A minibinder against a ribose/galactose isomerase

A tryptophan stands out on one helix of our target, a ribose/galactose isomerase from Actinomycetota, offering a broad ring and a hydrogen-bond donor. The site also includes a second tryptophan, some small nonpolar residues and an acidic patch. All structures and outcomes here are model predictions; nothing has been measured.

The target: MTAGNFKVIFGADDTNECVAAVREYLRANYETTVVDPTSWPELSEMVARGVAAGEYRFGVLMCWTGTGTAMAANKVPGVRAAQAWEPWIATNARLWNDANVLTMSLKRTAPEVALDCLRAFLAVADPDPEELSQIEKVRGR

The starting binder: MTREERREKMKKKMEKAFKEFKKEAKEKGIDYSKGFKALNAELYEYLKKEKLIINVDDLIDFIQLFLELKKEVKQ

Modelled complex:
Amino acid sequence: MTAGNFKVIFGADDTNECVAAVREYLRANYETTVVDPTSWPELSEMVARGVAAGEYRFGVLMCWTGTGTAMAANKVPGVRAAQAWEPWIATNARLWNDANVLTMSLKRTAPEVALDCLRAFLAVADPDPEELSQIEKVRGR
Amino acid sequence: MTREERREKMKKKMEKAFKEFKKEAKEKGIDYSKGFKALNAELYEYLKKEKLIINVDDLIDFIQLFLELKKEVKQ
């Protein structure tokens, strides 16, 4: 049974109930690649490069705070990684910033909140056209 | 109340808010770009308080409606 209309790449630098919930949701609903465990900078780069190359529509990264994976992913040109800790932030990261990588704290995010953020992020197909001129200043460097 | 019923009530309240926003923006010369972001944040909190956004499905419906109504105002 095929999941979703686009490919997603996922990585986390640790595992717990939150990480497992996110991983299994992605596997059940999308064509998903899970990056093998490695250090958070390396797995972030692997996810980010897959997104930047156009191989995956979205990336999802989890680390203890969600901040390190965002920092590392944002070093890859063409990636706009955004940390979210509530669904409204996740939707507007897509809508206003054309974020293509979602990052979350695996330690400070309840599993159901992480799933809500993920669903909210993945539900926004296109950024707001009005924001494109600002997004272009960040895009592609 | 079902998701569909919440969506319909949400739509009606949002239509009213967009009409008022358009009128106020015209009268005060408010920058639409910043004004729409403020309206999004304010409507989100209001609709949560009204129990019309109670889960992520309602949030998704809210965002879709917001984009539709924003497009109509700009046309």

The binder has 75 residues, so any higher number belongs to the target. Its second helix lies against W88 and W96, while its third runs from A120 past T91 to E130. Each trial makes replacements in the incumbent, the best binder so far.

Trial 1 makes S to R at position 33, which grazes E130, and I to L at position 60, which rests on A123. This form is predicted to grip the target more tightly and becomes the incumbent. R33 lies along E130 and E131 and forms a salt bridge with E131, while L60 keeps A123. The binder's V56 gains P87 and its L67 loses L95. The new charge pair is the likeliest reason, though neither replacement is tested alone.

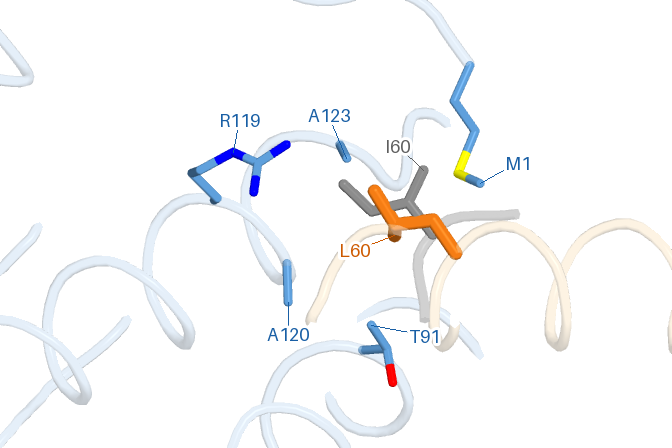
I to L at position 60 near the target's T91, R119, A120 and A123, with old side chains gray, new ones orange and target residues blue. In every panel, a dashed line is a polar contact in that particular model; the description keeps to bonds found in a majority of the models.

Trial 2 makes E to Q at position 45, which has no lasting contact, and K to R at positions 70 and 74. Both lysines pair with E130, and K70 also with D128. The set seems favorable to predicted binding and is carried forward. The arginines keep the same partners, and R33 loses its packing against E131. Guanidinium groups may engage these carboxylates better, or removing an acid may help, but the contacts don't settle it.

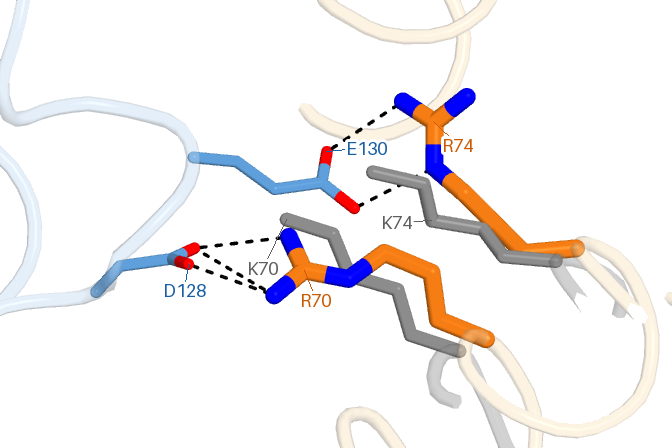
K to R at positions 70 and 74, with the target's D128 and E130.

Trial 3 makes R to Q at position 33, the partner of E131, and L to M at position 60, against A123. My read of the prediction is a probable loss in affinity. Q33 hydrogen-bonds to E131 and the E130 backbone, and M60 shifts to A120. Neutral hydrogen bonds may be a poor substitute for a salt bridge here.

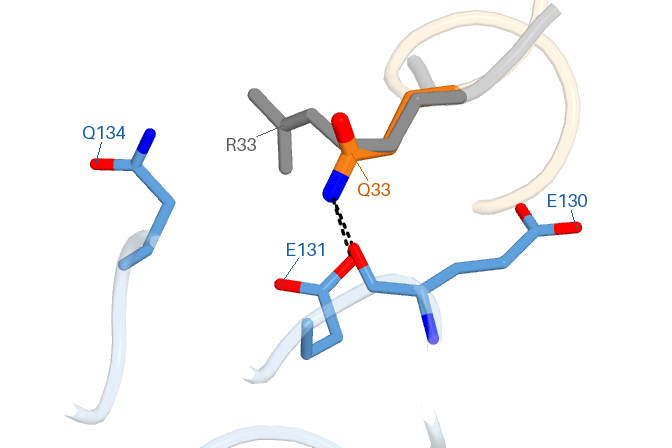
R to Q at position 33, with the target's E130, E131 and Q134.

Trial 4 makes I to T at position 63, which covers T91 and L95, and R to D at position 70, which bridges D128 and E130. The modelled grip is looser. T63 hardly reaches its neighbours, and D70 puts a negative charge beside D128. R33 picks up D128, while K37 loses packing against E131. Lost nonpolar contact and repulsion could both contribute.

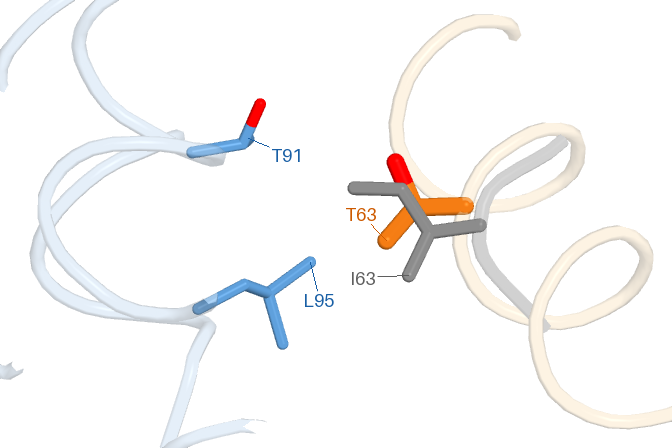
I to T at position 63, with the target's T91 and L95.

Trial 5 makes K to M at position 37, N to E at position 40 and Y to F at position 44. K37 touches W96 and pairs with E131, N40 touches W96 and hydrogen-bonds to W88, and Y44 lies against W88 and hydrogen-bonds to E86. Together these appear unfavorable to computed binding. The tryptophan contacts survive and E40 adds a bond to N92, but the links to E131 and E86 go, which plausibly costs more.

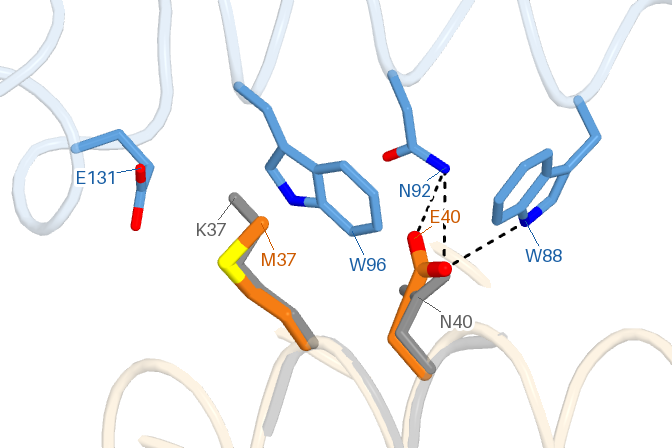
N to E at position 40 and K to M at position 37, with the target's W88, N92, W96 and E131.

Trial 6 makes L to Q at position 60, against A123, and E to K at position 68, which has no regular partner. I read the prediction as a likely drop in affinity. Q60 only brushes R119 and A123, K68 finds nothing, and L59 loses T91, although K48 gains a salt bridge to E86. An amide probably suits the alanine surface less well than leucine does.

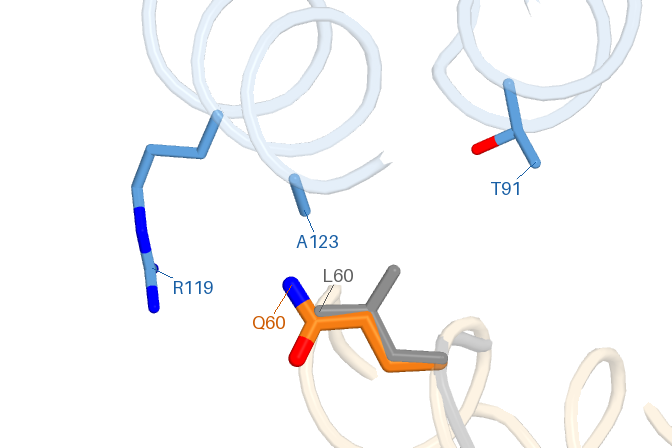
L to Q at position 60, with the target's T91, R119 and A123.

Trial 7 makes A to S at position 41, against W88, and R to G at position 70, the partner of D128 and E130. This form is predicted to hold far less tightly. S41 skims W88 and G70 loses the target, although R33 settles against E130, E131 and Q134. Besides giving up the salt bridges, glycine may destabilize the helix.

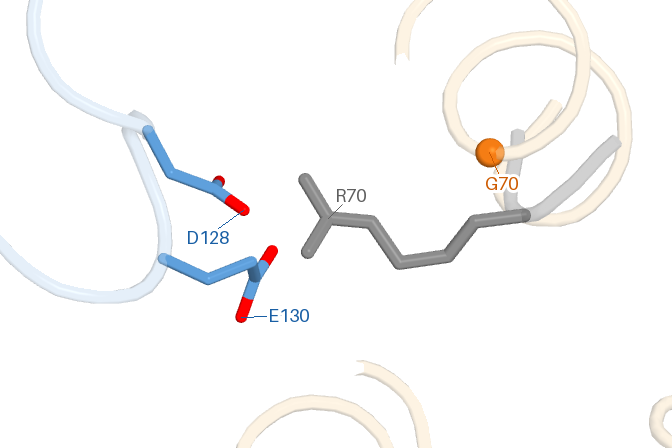
R to G at position 70, with the target's D128 and E130.

Trial 8 makes Y to M at position 44, which engages W88 and E86, and V to Y at position 56, which sits against D116 and A120. The pair seems highly unfavorable to predicted binding. The binder cannot be placed reliably, so I can only infer that one ring is missed beside W88, or that the other is too bulky near A120.

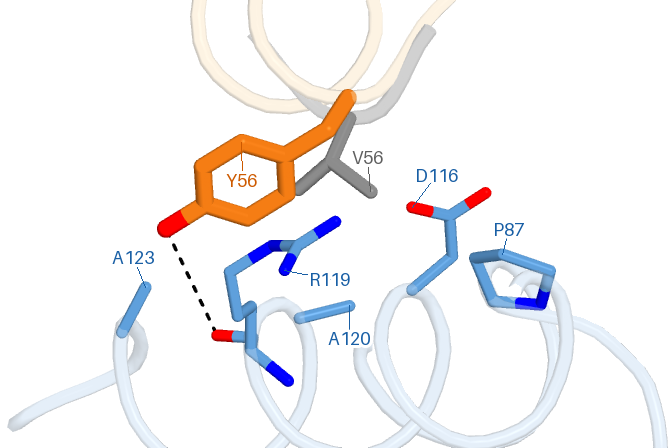
V to Y at position 56, with the target's P87, D116, R119, A120 and A123.

Trial 9 makes K to H at position 48, which just reaches E86, and R to Y at position 70, which pairs with D128 and E130. My read is a large loss in predicted affinity. No trustworthy binding position emerges. Tyrosine offers those acids no positive charge, a plausible cause.

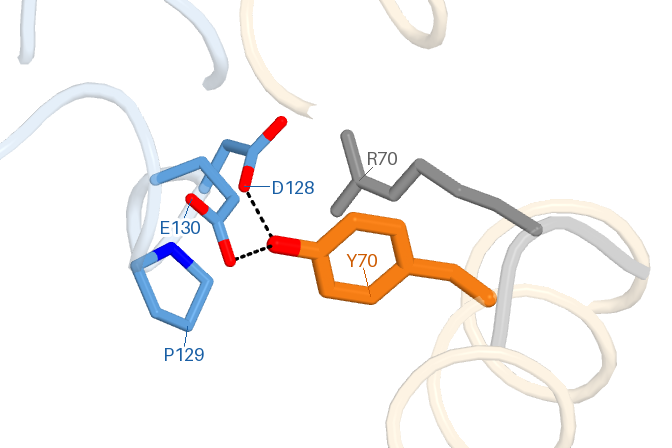
R to Y at position 70, with the target's D128, P129 and E130.

Trial 10 makes K to M at position 48, at the fringe of E86, V to A at position 73, which has no stable contact, and R to M at position 74, paired with E130. The predicted grip weakens. M48 and A73 find no partner. M74 touches E130 without a salt bridge, and R70 loses its own bridge to that residue, suggesting that packing cannot replace charge here.

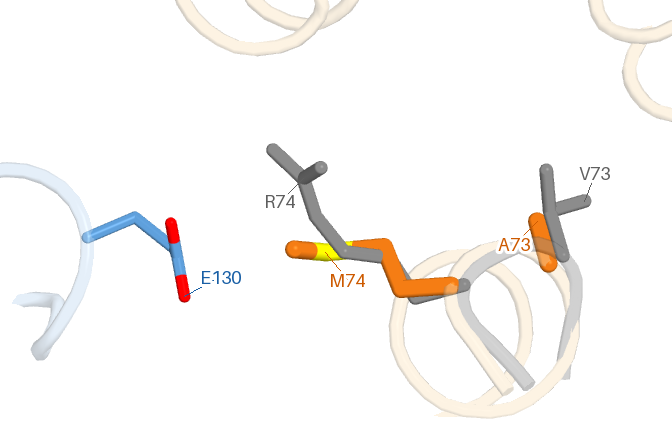
R to M at position 74 and V to A at position 73, with the target's E130.

Trial 11 makes R to K at position 33 and K to M at position 37. Both old residues pair with E131, and K37 also touches W96. This looks strongly unfavorable to modelled binding. K33 keeps its salt bridge, while M37 keeps only W96. As in trial 5, I suspect the missing charge at 37, though the contacts don't explain the larger loss.

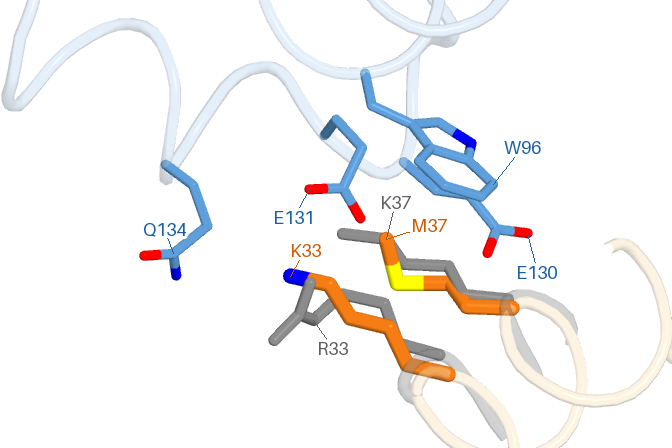
R to K at position 33 and K to M at position 37, with the target's W96, E130, E131 and Q134.

Trial 12 makes K to I at position 48, lightly touching E86, and L to V at position 60, resting on A123. The prediction reads as a probable loss in affinity. I48 has no lasting contact, Y44 loses its bond to E86, and V60 scarcely meets A123. Valine is probably too short.

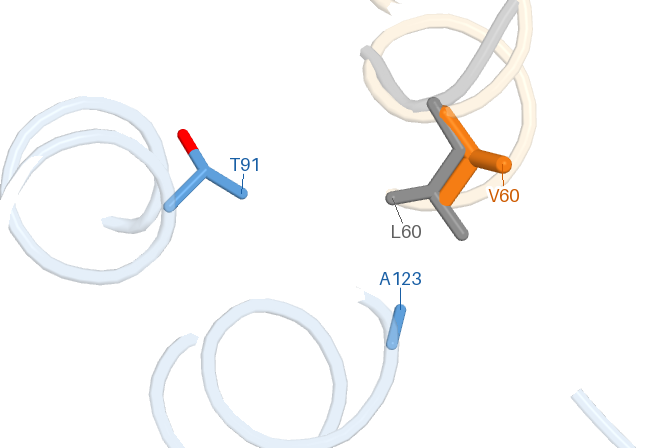
L to V at position 60, with the target's T91 and A123.

Trial 13 makes N to L at position 40, Y to E at position 44 and V to T at position 56. N40 meets both tryptophans, Y44 meets W88 and E86, and V56 meets D116 and A120. This form is computed to grip much less tightly, and its placement is uncertain. Leucine cannot make the hydrogen bond to W88, and glutamate may repel E86, but the blame can't be apportioned.

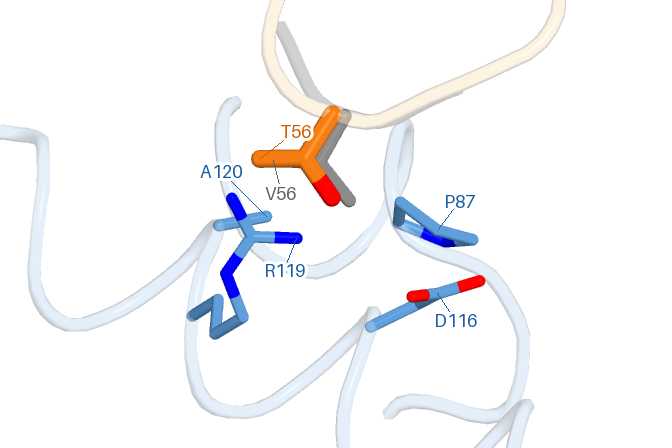
V to T at position 56, laid onto the earlier design's pose, with the target's P87, D116, R119 and A120.

Trial 14 makes R to K at position 33, paired with E131, N to I at position 40 and Y to T at position 44, the latter two both engaging W88. The combination seems very unfavorable to predicted binding. No dependable complex results, perhaps because W88 loses both a hydrogen-bond partner and an aromatic neighbour.

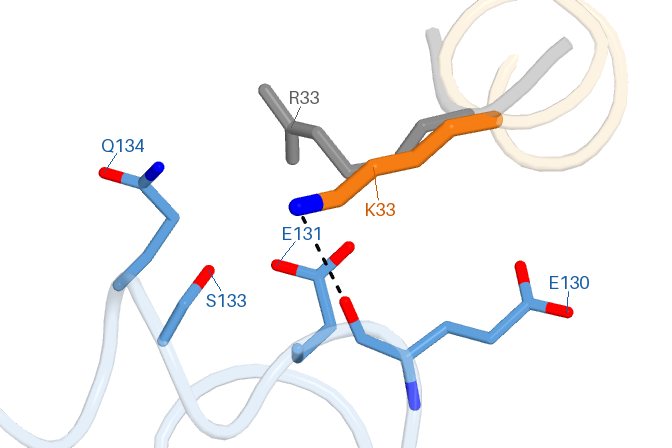
R to K at position 33, with the target's E130, E131, S133 and Q134.

Trial 15 makes K to R at position 48, on the edge of E86, and R to E at position 74, paired with E130. I read this as a steep fall in predicted affinity. R48 finds no partner, and E74 sits close to the like-charged E130. The bridges from R33 to E131 and R70 to E130 also vanish, so repulsion may unsettle the whole patch.

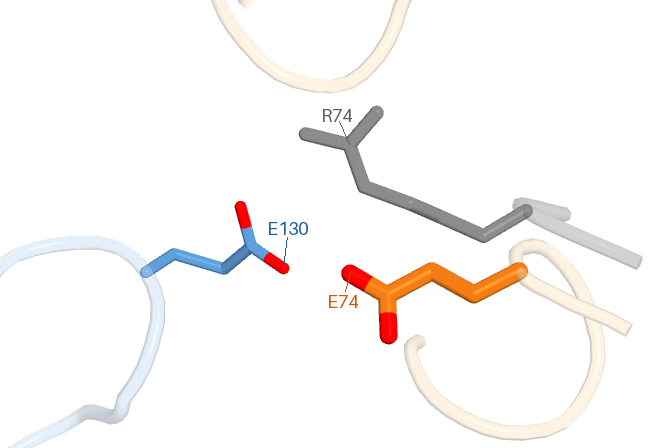
R to E at position 74, with the target's E130.

Trial 16 makes V to D at position 56, against D116 and A120, and R to F at position 70, bridging D128 and E130. The expected grip is far weaker, with no convincing placement. An acid next to D116 and an uncharged ring at the acidic patch are both plausible culprits.

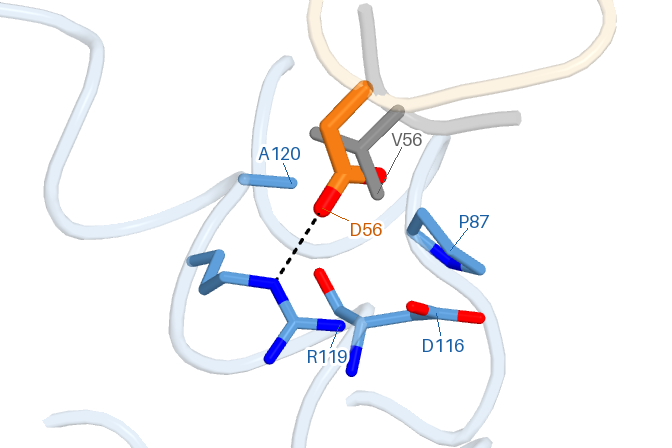
V to D at position 56, with the target's P87, D116, R119 and A120.

Trial 17 makes K to I at position 13 and E to K at position 15, both on the first helix and without lasting target contact. The pair seems favorable to predicted binding and is kept. Neither new residue engages the target, so the contacts don't explain the gain. An effect on the binder's own fold is possible.

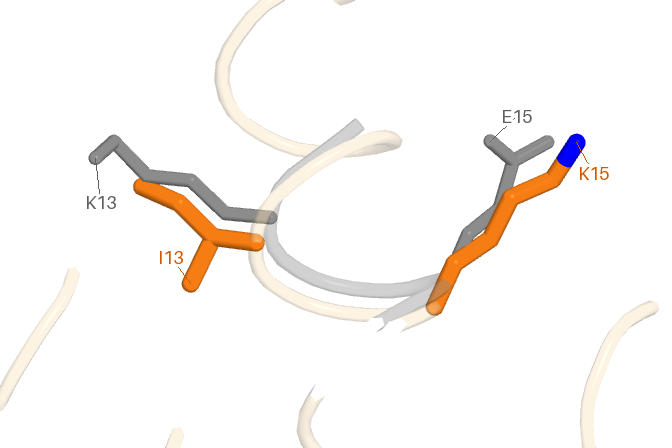
K to I at position 13 and E to K at position 15, with no target residue near enough to draw.

The best design combines the replacements of trials 1, 2 and 17. It is predicted to bind far better than the start, with a confidently modelled interface.

Its sequence: MTREERREKMKKIMKKAFKEFKKEAKEKGIDYRKGFKALNAELYQYLKKEKLIINVDDLLDFIQLFLELRKEVRQ

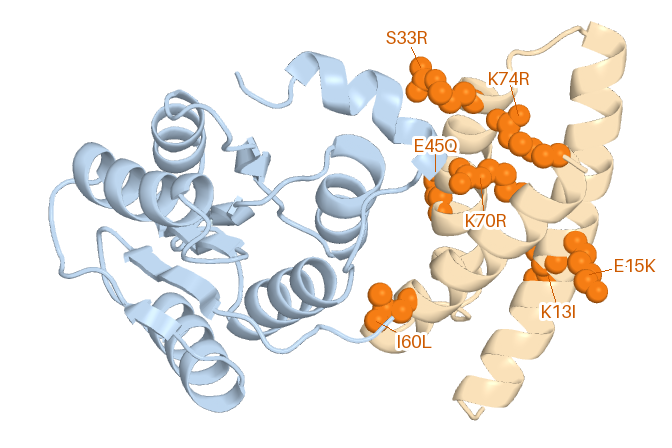
The final complex, with the target pale blue, the binder pale orange and side chains that differ from the start as orange spheres.

The predictions favor a binder that wraps the target's tryptophans and brings positive charge to its acids. Around W88, that means a hydrogen-bonding asparagine at 40, a small alanine at 41 and a tyrosine at 44 that also reaches E86. Lysine at 37 serves both W96 and E131. The third helix needs aliphatic side chains of suitable reach: V56 against D116 and A120, L59 against P87, W88 and T91, L60 against A123, and I63 against T91 and L95. Arginine is favored at 33, facing E131, and at 70 and 74, facing the D128 and E130 patch.

The predictions discourage neutral or acidic replacements at those basic positions, polar or shorter side chains in the aliphatic strip, a bulky ring at 56 and loss of the tyrosine at 44. Because every trial combines replacements, each single-position preference remains an inference.